# Designing a minibinder for ribosomal large subunit pseudouridine synthase B

The target is ribosomal large subunit pseudouridine synthase B, or possibly one domain of it.

Target sequence: MQALKYTSREVNRNFRIKVSGLGIHELKGFTGFVGLVGSELANNLLDRAFRSRADKVECKLRRGLKITFYYK

The binder is a 93-residue miniprotein.

Starting design: MSLSIRLAFGILANALKNLFRSFPKLQRKMIKKFDKAVASEDPKELRKFVREVKREVKKAAKSLSKDDREDMLEFGKMFVENMESVIRKLEAQ

Predicted starting complex, target first:
């Protein structure tokens, strides 16, 4: 299992993270994101988000699940 | 309990594993307690579990370096907040 490359502080300083597509409930923050995708995919998605120049980065996953990174 | 709440607890199970990743014995214990609390479908049992997570994170984090301690405490706080949110949704059903 790949260890996380980023700390919670580093990620939270740069992004708000929203995990959606769970019906009427949404998990929030780094915890929901890591729980949804696991550390290996989390590292890949964070690499993408940090490289992006957009105000918002949406990552669509299977079964209507979605992760949104909002730059702070 | 609805499917969406079951899925949310499934995601939180993975987050819980990550929360205690540096403490394998404690991780296994907490996962067993989490599974039992979720299976009960009882908000009171789930809140009891959340209180236990708060205590165990505080205790376990003391053995980590300053940076790792702060990271674990922040991750734990977010885990608790997400648990409480899902528990409130369960009560509303």

The site on the target includes a loop from G23 to G29, helical residues between F30 and L36, and a polar patch formed by T7, S8, R9 and N12. The binder meets it with helices 1 and 4. Every structure and binding outcome here is computed, not measured. Each variant is built from the running best and compared with it.

## F75M and N82D

What happens when helix 4 takes both F75M and N82D? The variant is a far poorer predicted binder. Binder F75 packs against target F30, T31 and V34, while binder N82 touches target L27 and hydrogen-bonds to the K28 backbone. Methionine lacks the ring, and aspartate cannot donate a hydrogen bond. Either loss could matter, but the variant has no reliable pose to inspect.

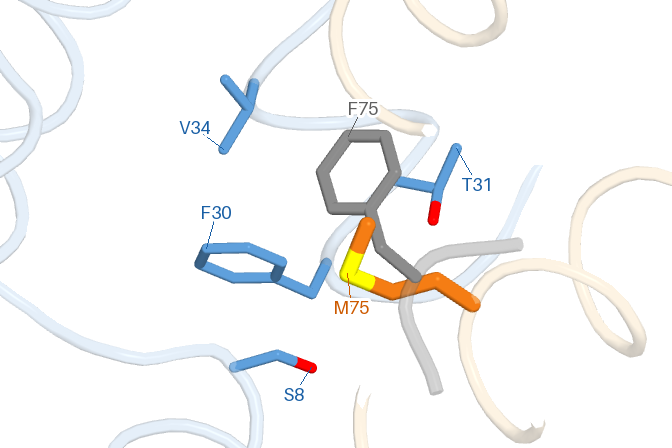
F75M beside target S8, F30, T31 and V34, with the old side chain gray, the new one orange and the target's residues blue. These views use one predicted model apiece and draw its polar contacts as dashes; a bond that most other predictions lack is treated as absent in the text.

## D71S

How does D71S, a smaller polar residue, fare? The modelled interaction gets much weaker. Binder D71 rests against target T7 and hydrogen-bonds to both the backbone and side chain of target S8. With serine, the binder cannot be placed with confidence. The carboxylate's reach and charge probably suit this spot at the start of a target helix.

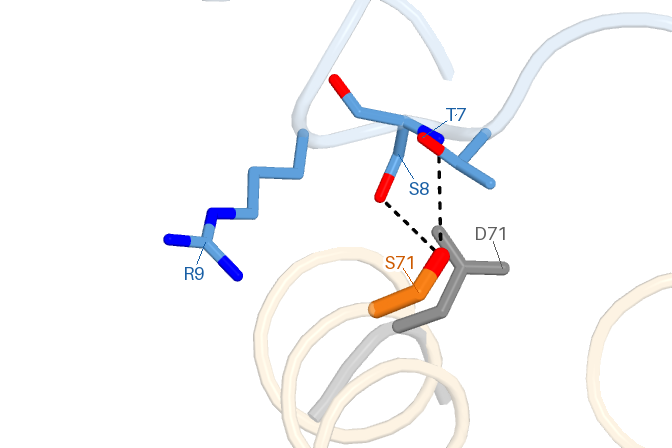
D71S near target T7, S8 and R9.

## S4G and N18K

What do S4G and N18K do on helix 1? Predicted binding is essentially unchanged. Binder residue 4 only grazes the target loop either way. Binder N18 lies against target V34, whereas the longer lysine hydrogen-bonds to target S39. Elsewhere, binder E70 gains packing on target R9 and binder D71 loses a hydrogen bond to target S8, so gains and losses may cancel.

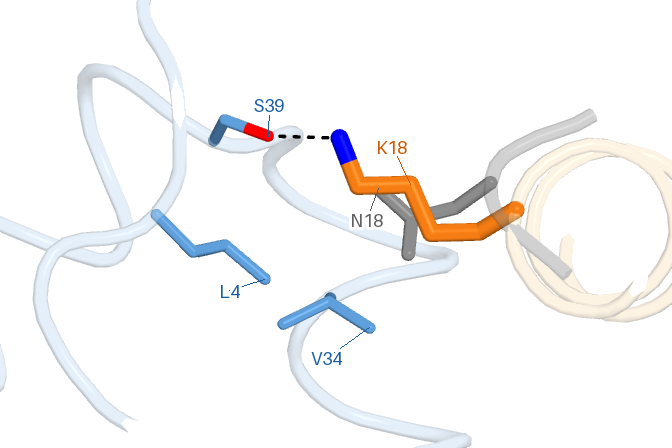
N18K with target L4, V34 and S39.

## I11R and M78Q

What follows from I11R together with M78Q? The pair is predicted to diminish binding, and the pose becomes uncertain. Binder I11 nestles among target L22, L27, G35 and L36, a greasy setting for a charged arginine. Binder M78 only brushes target G29 and T31. I11R is thus the likelier cause, though it is not tested alone.

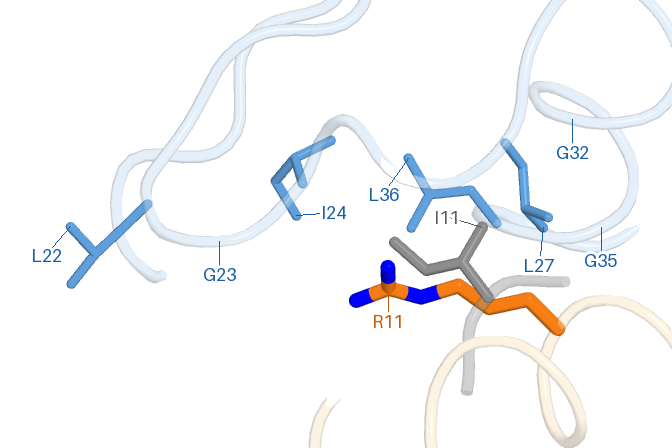
I11R among target residues including L22, I24, L27, G35 and L36.

## E74R

What does reversing a charge with E74R do? It gives a much poorer predicted binder, with no dependable pose. Binder E74 lies against target S8 and hydrogen-bonds to target N12. Arginine cannot accept that bond and would bring positive charge near target R9, which plausibly explains the result.

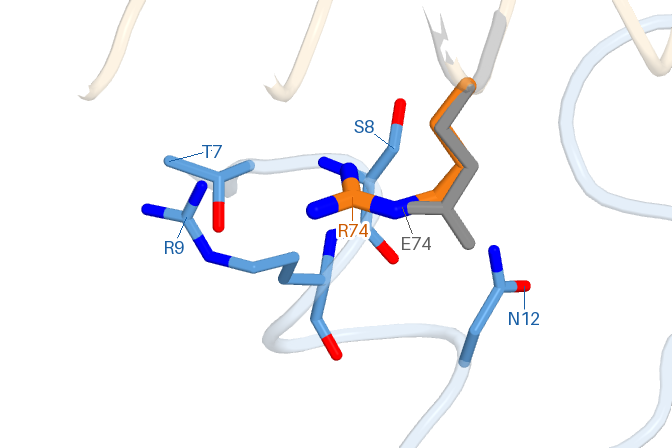
E74R overlaid on the earlier pose, with target T7, S8, R9 and N12.

## A8S and M78E

How do A8S and M78E play out? The modelled interaction gets stronger, and both substitutions enter the running best. Where methionine made glancing contact, binder E78 hydrogen-bonds to target N12 and T31 and to the backbone of F30 and T31. Backbone NH groups at the start of a helix are natural partners for a carboxylate. Binder S8, like the alanine, only skims the loop, and binder I11 loses touch with target L22. The contacts point toward E78, but the two effects are not separated.

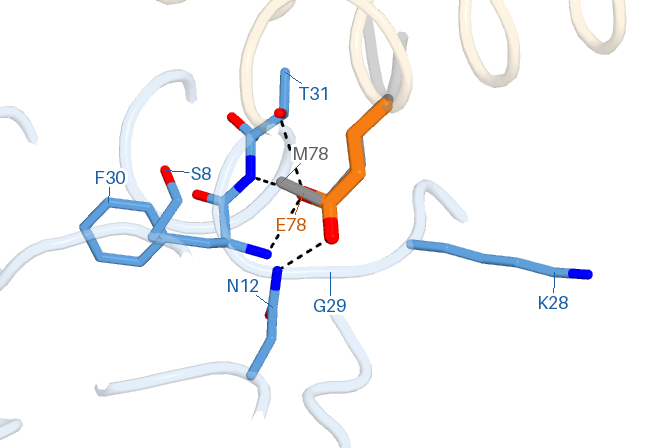
M78E beside target N12, G29, F30 and T31.

## S4R and L7R

And two arginines, S4R and L7R? They are predicted to boost binding, so both are carried forward. In the running best, binder S4 hydrogen-bonds to the backbone of target G23 and H25; arginine instead lies along G23, I24 and H25. Binder I5, I11 and E78 also gain packing on the loop, which may account for the improvement. Binder L7 hardly meets target I24, and its replacement sits near the like charge of target R63, so the contacts show no benefit from R7 itself.

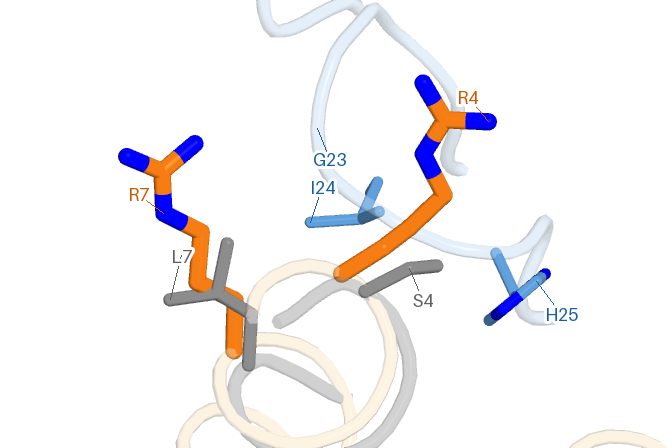
S4R and L7R with target G23, I24 and H25.

## S8R

What about another arginine, through S8R? Now the modelled interaction gets far weaker. Binder S8 by this stage hydrogen-bonds to the backbone of target H25. Arginine bonds to H25 and packs against H25 and L27, but binder R4 loses target G23 and I24, and binder I5 loses H25. The large side chain seems to make its contacts at its neighbours' expense.

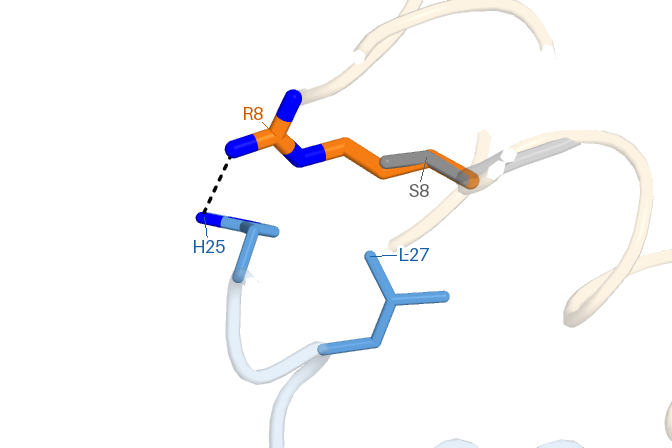
S8R with target H25 and L27, the earlier binder overlaid on the new pose.

## F79Y

Does adding a hydroxyl with F79Y change anything? Predicted binding stays about level. In the running best, binder F79 makes only slight contact with target T31, and tyrosine does the same. The hydroxyl finds no partner on the target.

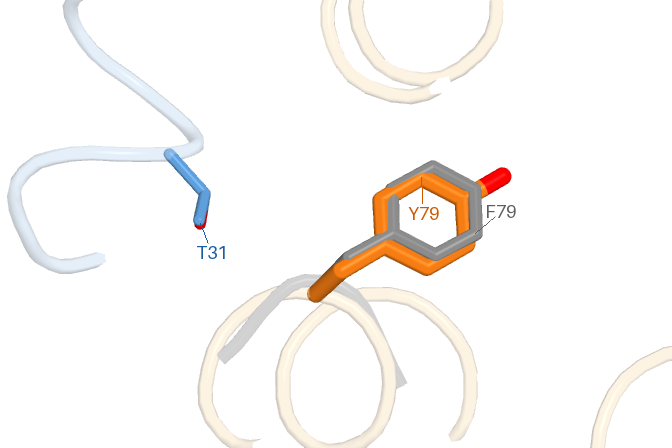
F79Y next to target T31.

## R4W and E78W

What comes of two tryptophans, R4W and E78W? The result is a far poorer predicted binder whose position is unresolved. Binder R4 had covered target G23, I24 and H25, and binder E78 had bonded to target N12, F30 and T31. A bulky indole cannot reproduce the carboxylate's hydrogen bonds, although either substitution could be responsible.

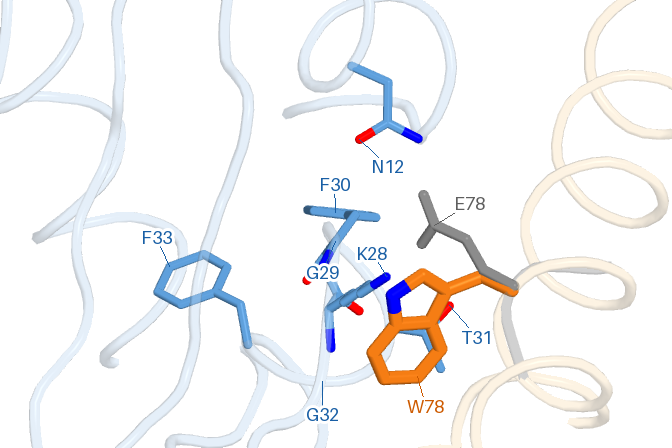
E78W overlaid on the earlier pose, with target N12 and K28 through F33.

## D71W and F75R

How does the interface respond to D71W with F75R? Predicted binding falls sharply, leaving no trustworthy pose. Binder D71 gives up the carboxylate that bonds to target S8, as in D71S. The ring of binder F75, which rests on target F30, T31 and V34, becomes a charged chain. Both look unsuitable, but their shares are unknown.

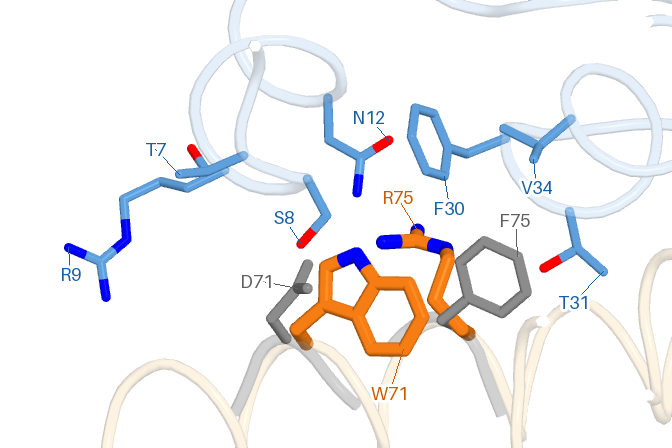
D71W and F75R with target T7, S8, R9, F30, T31 and V34.

## N14D

What is the effect of N14D, which keeps the shape and adds a charge? It is predicted to diminish binding. Binder N14 hydrogen-bonds to the backbone of target G35; aspartate still touches G35 but loses the bond. The amide probably donates to a backbone carbonyl, which a carboxylate cannot do.

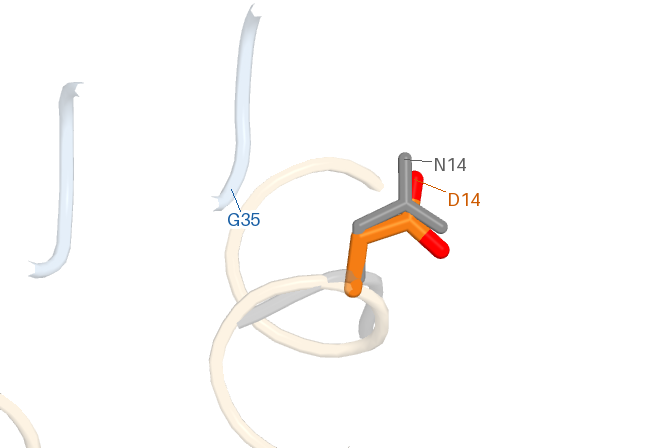
N14D beside target G35.

## K89A

What happens when K89A shortens a side chain on helix 4? The modelled interaction gets much stronger, and this variant becomes the running best. Alanine, like lysine, touches target H25. Binder S85 now hydrogen-bonds to H25 and binder V86 packs on it, while binder R4 and I5 let go of it. Removing the long, charged chain appears to let the histidine settle against helix 4.

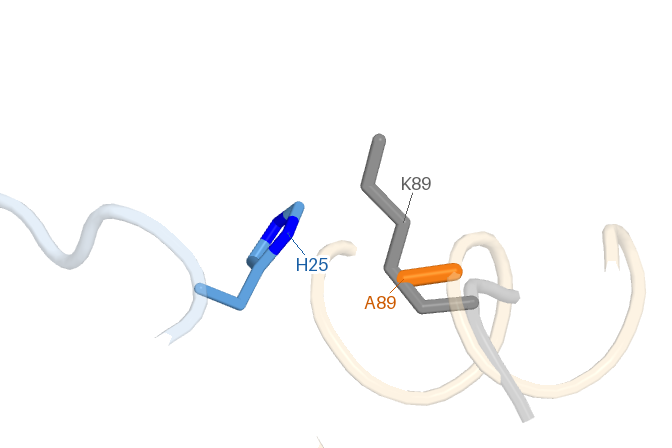
K89A beside target H25.

## R4S and S8K

Where do R4S and S8K take the design? They make it a much poorer predicted binder. Binder R4 packs on target G23 and I24, but serine here holds no lasting contact. Binder K8 swaps the bond to the target H25 backbone for packing on H25 and L27. Binder I11, E74 and E78 also lose contacts, with target I24, N12 and G29 respectively. The echo of S8R suggests that long, positive side chains fit position 8 badly, though R4S may contribute.

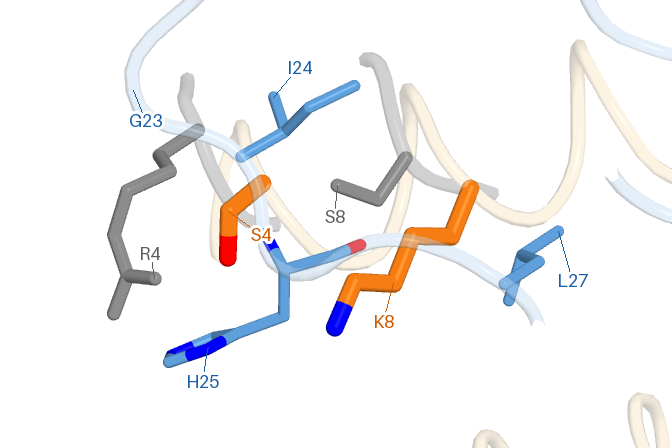
R4S and S8K with target G23, I24, H25 and L27.

## A13G and F75Y

How about A13G with F75Y? The modelled interaction is much as before, and neither is kept. Binder residue 13 makes no steady contact in either form. Binder Y75 preserves the ring's packing on target F30 and T31 and adds target S8, which binder E74 stops touching. Binder D71 gains a bond to the target R9 backbone, with no evident net benefit.

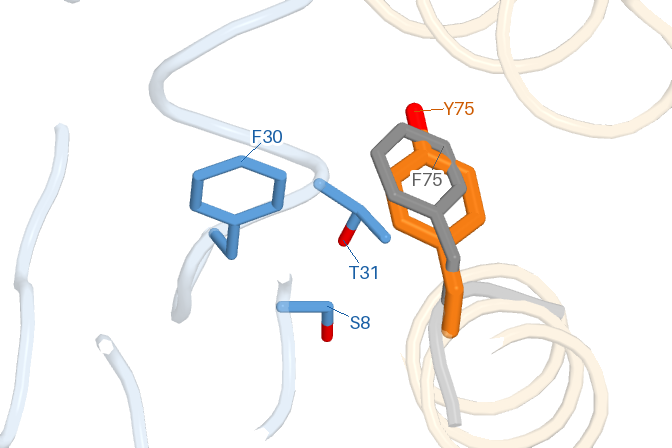
F75Y with target S8, F30 and T31.

## R4S and F75T

What if R4S is paired with F75T? This variant is a poorer predicted binder. Binder S4 still touches target G23 and I24, though with less surface to offer than arginine. Binder T75 keeps target T31 and hydrogen-bonds to target S8, but loses the ring's contact with F30. Either reduction in size might explain the decline.

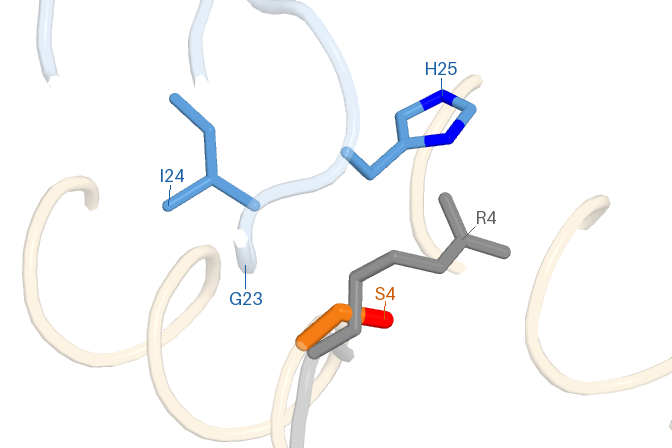
R4S beside target G23, I24 and H25.

## R4S and F75Y

And R4S paired with F75Y? The modelled interaction gets weaker. Binder Y75 again packs on target S8, F30 and T31, and binder S4 touches target G23 and I24, as arginine does. The contacts offer little explanation. Because F75Y alongside A13G leaves predicted binding level, losing R4 is the probable cause, and that could also explain the F75T pairing.

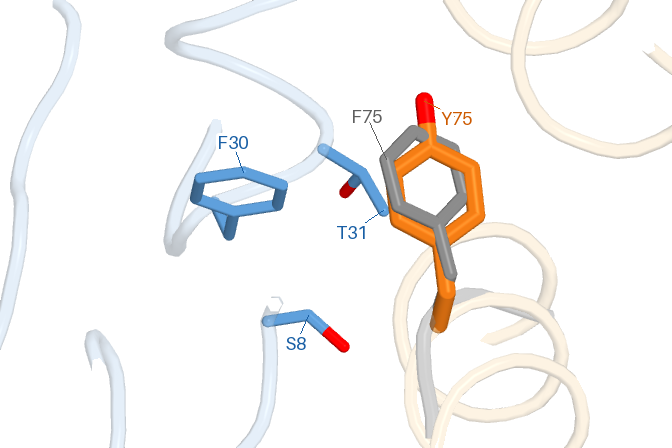
F75Y near target S8, F30 and T31.

## What this target wants from a binder

The best design carries S4R, L7R, A8S, M78E and K89A. It is a far better predicted binder than the start, with a confidently modelled interface.

Final design: MSLRIRRSFGILANALKNLFRSFPKLQRKMIKKFDKAVASEDPKELRKFVREVKREVKKAAKSLSKDDREDMLEFGKEFVENMESVIRALEAQ

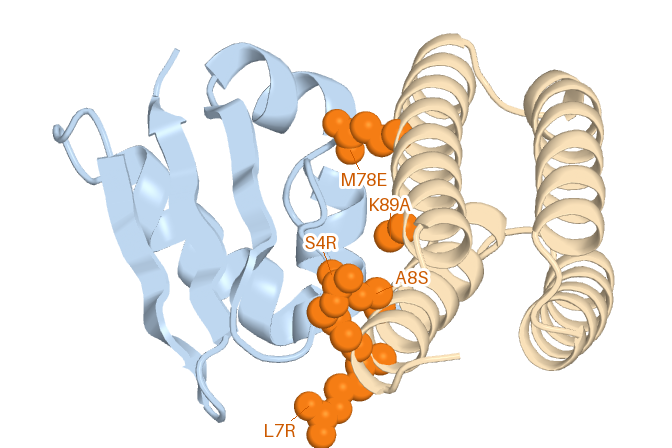
The whole final complex, with the target pale blue, the binder pale orange and side chains that differ from the start as orange spheres.

On helix 4, the predictions favor acidic residues facing the target's polar patch: D71 for target S8, E74 for target N12, and E78 for N12 and the F30 and T31 backbone. Binder E70 adds a salt bridge to target R9. The modelled interface also keeps a ring at 75 against target F30 and T31, with tyrosine apparently tolerated, and an amide at 82 for the target K28 backbone, though neither is tested alone. At 89, alanine is strongly favored over lysine, seemingly leaving room for target H25.

On helix 1, the predictions favor arginine over serine at 4, along target G23 and I24, and a small residue at 8, beside H25. They also favor a hydrogen-bond donor at 14 for target G35, and probably a hydrophobic residue at 11 for target I24, L27 and L36.

They argue against removing or reversing the acidic side chains at 71, 74 and 78, against aspartate at 14, and against long, positive side chains at 8 and 89.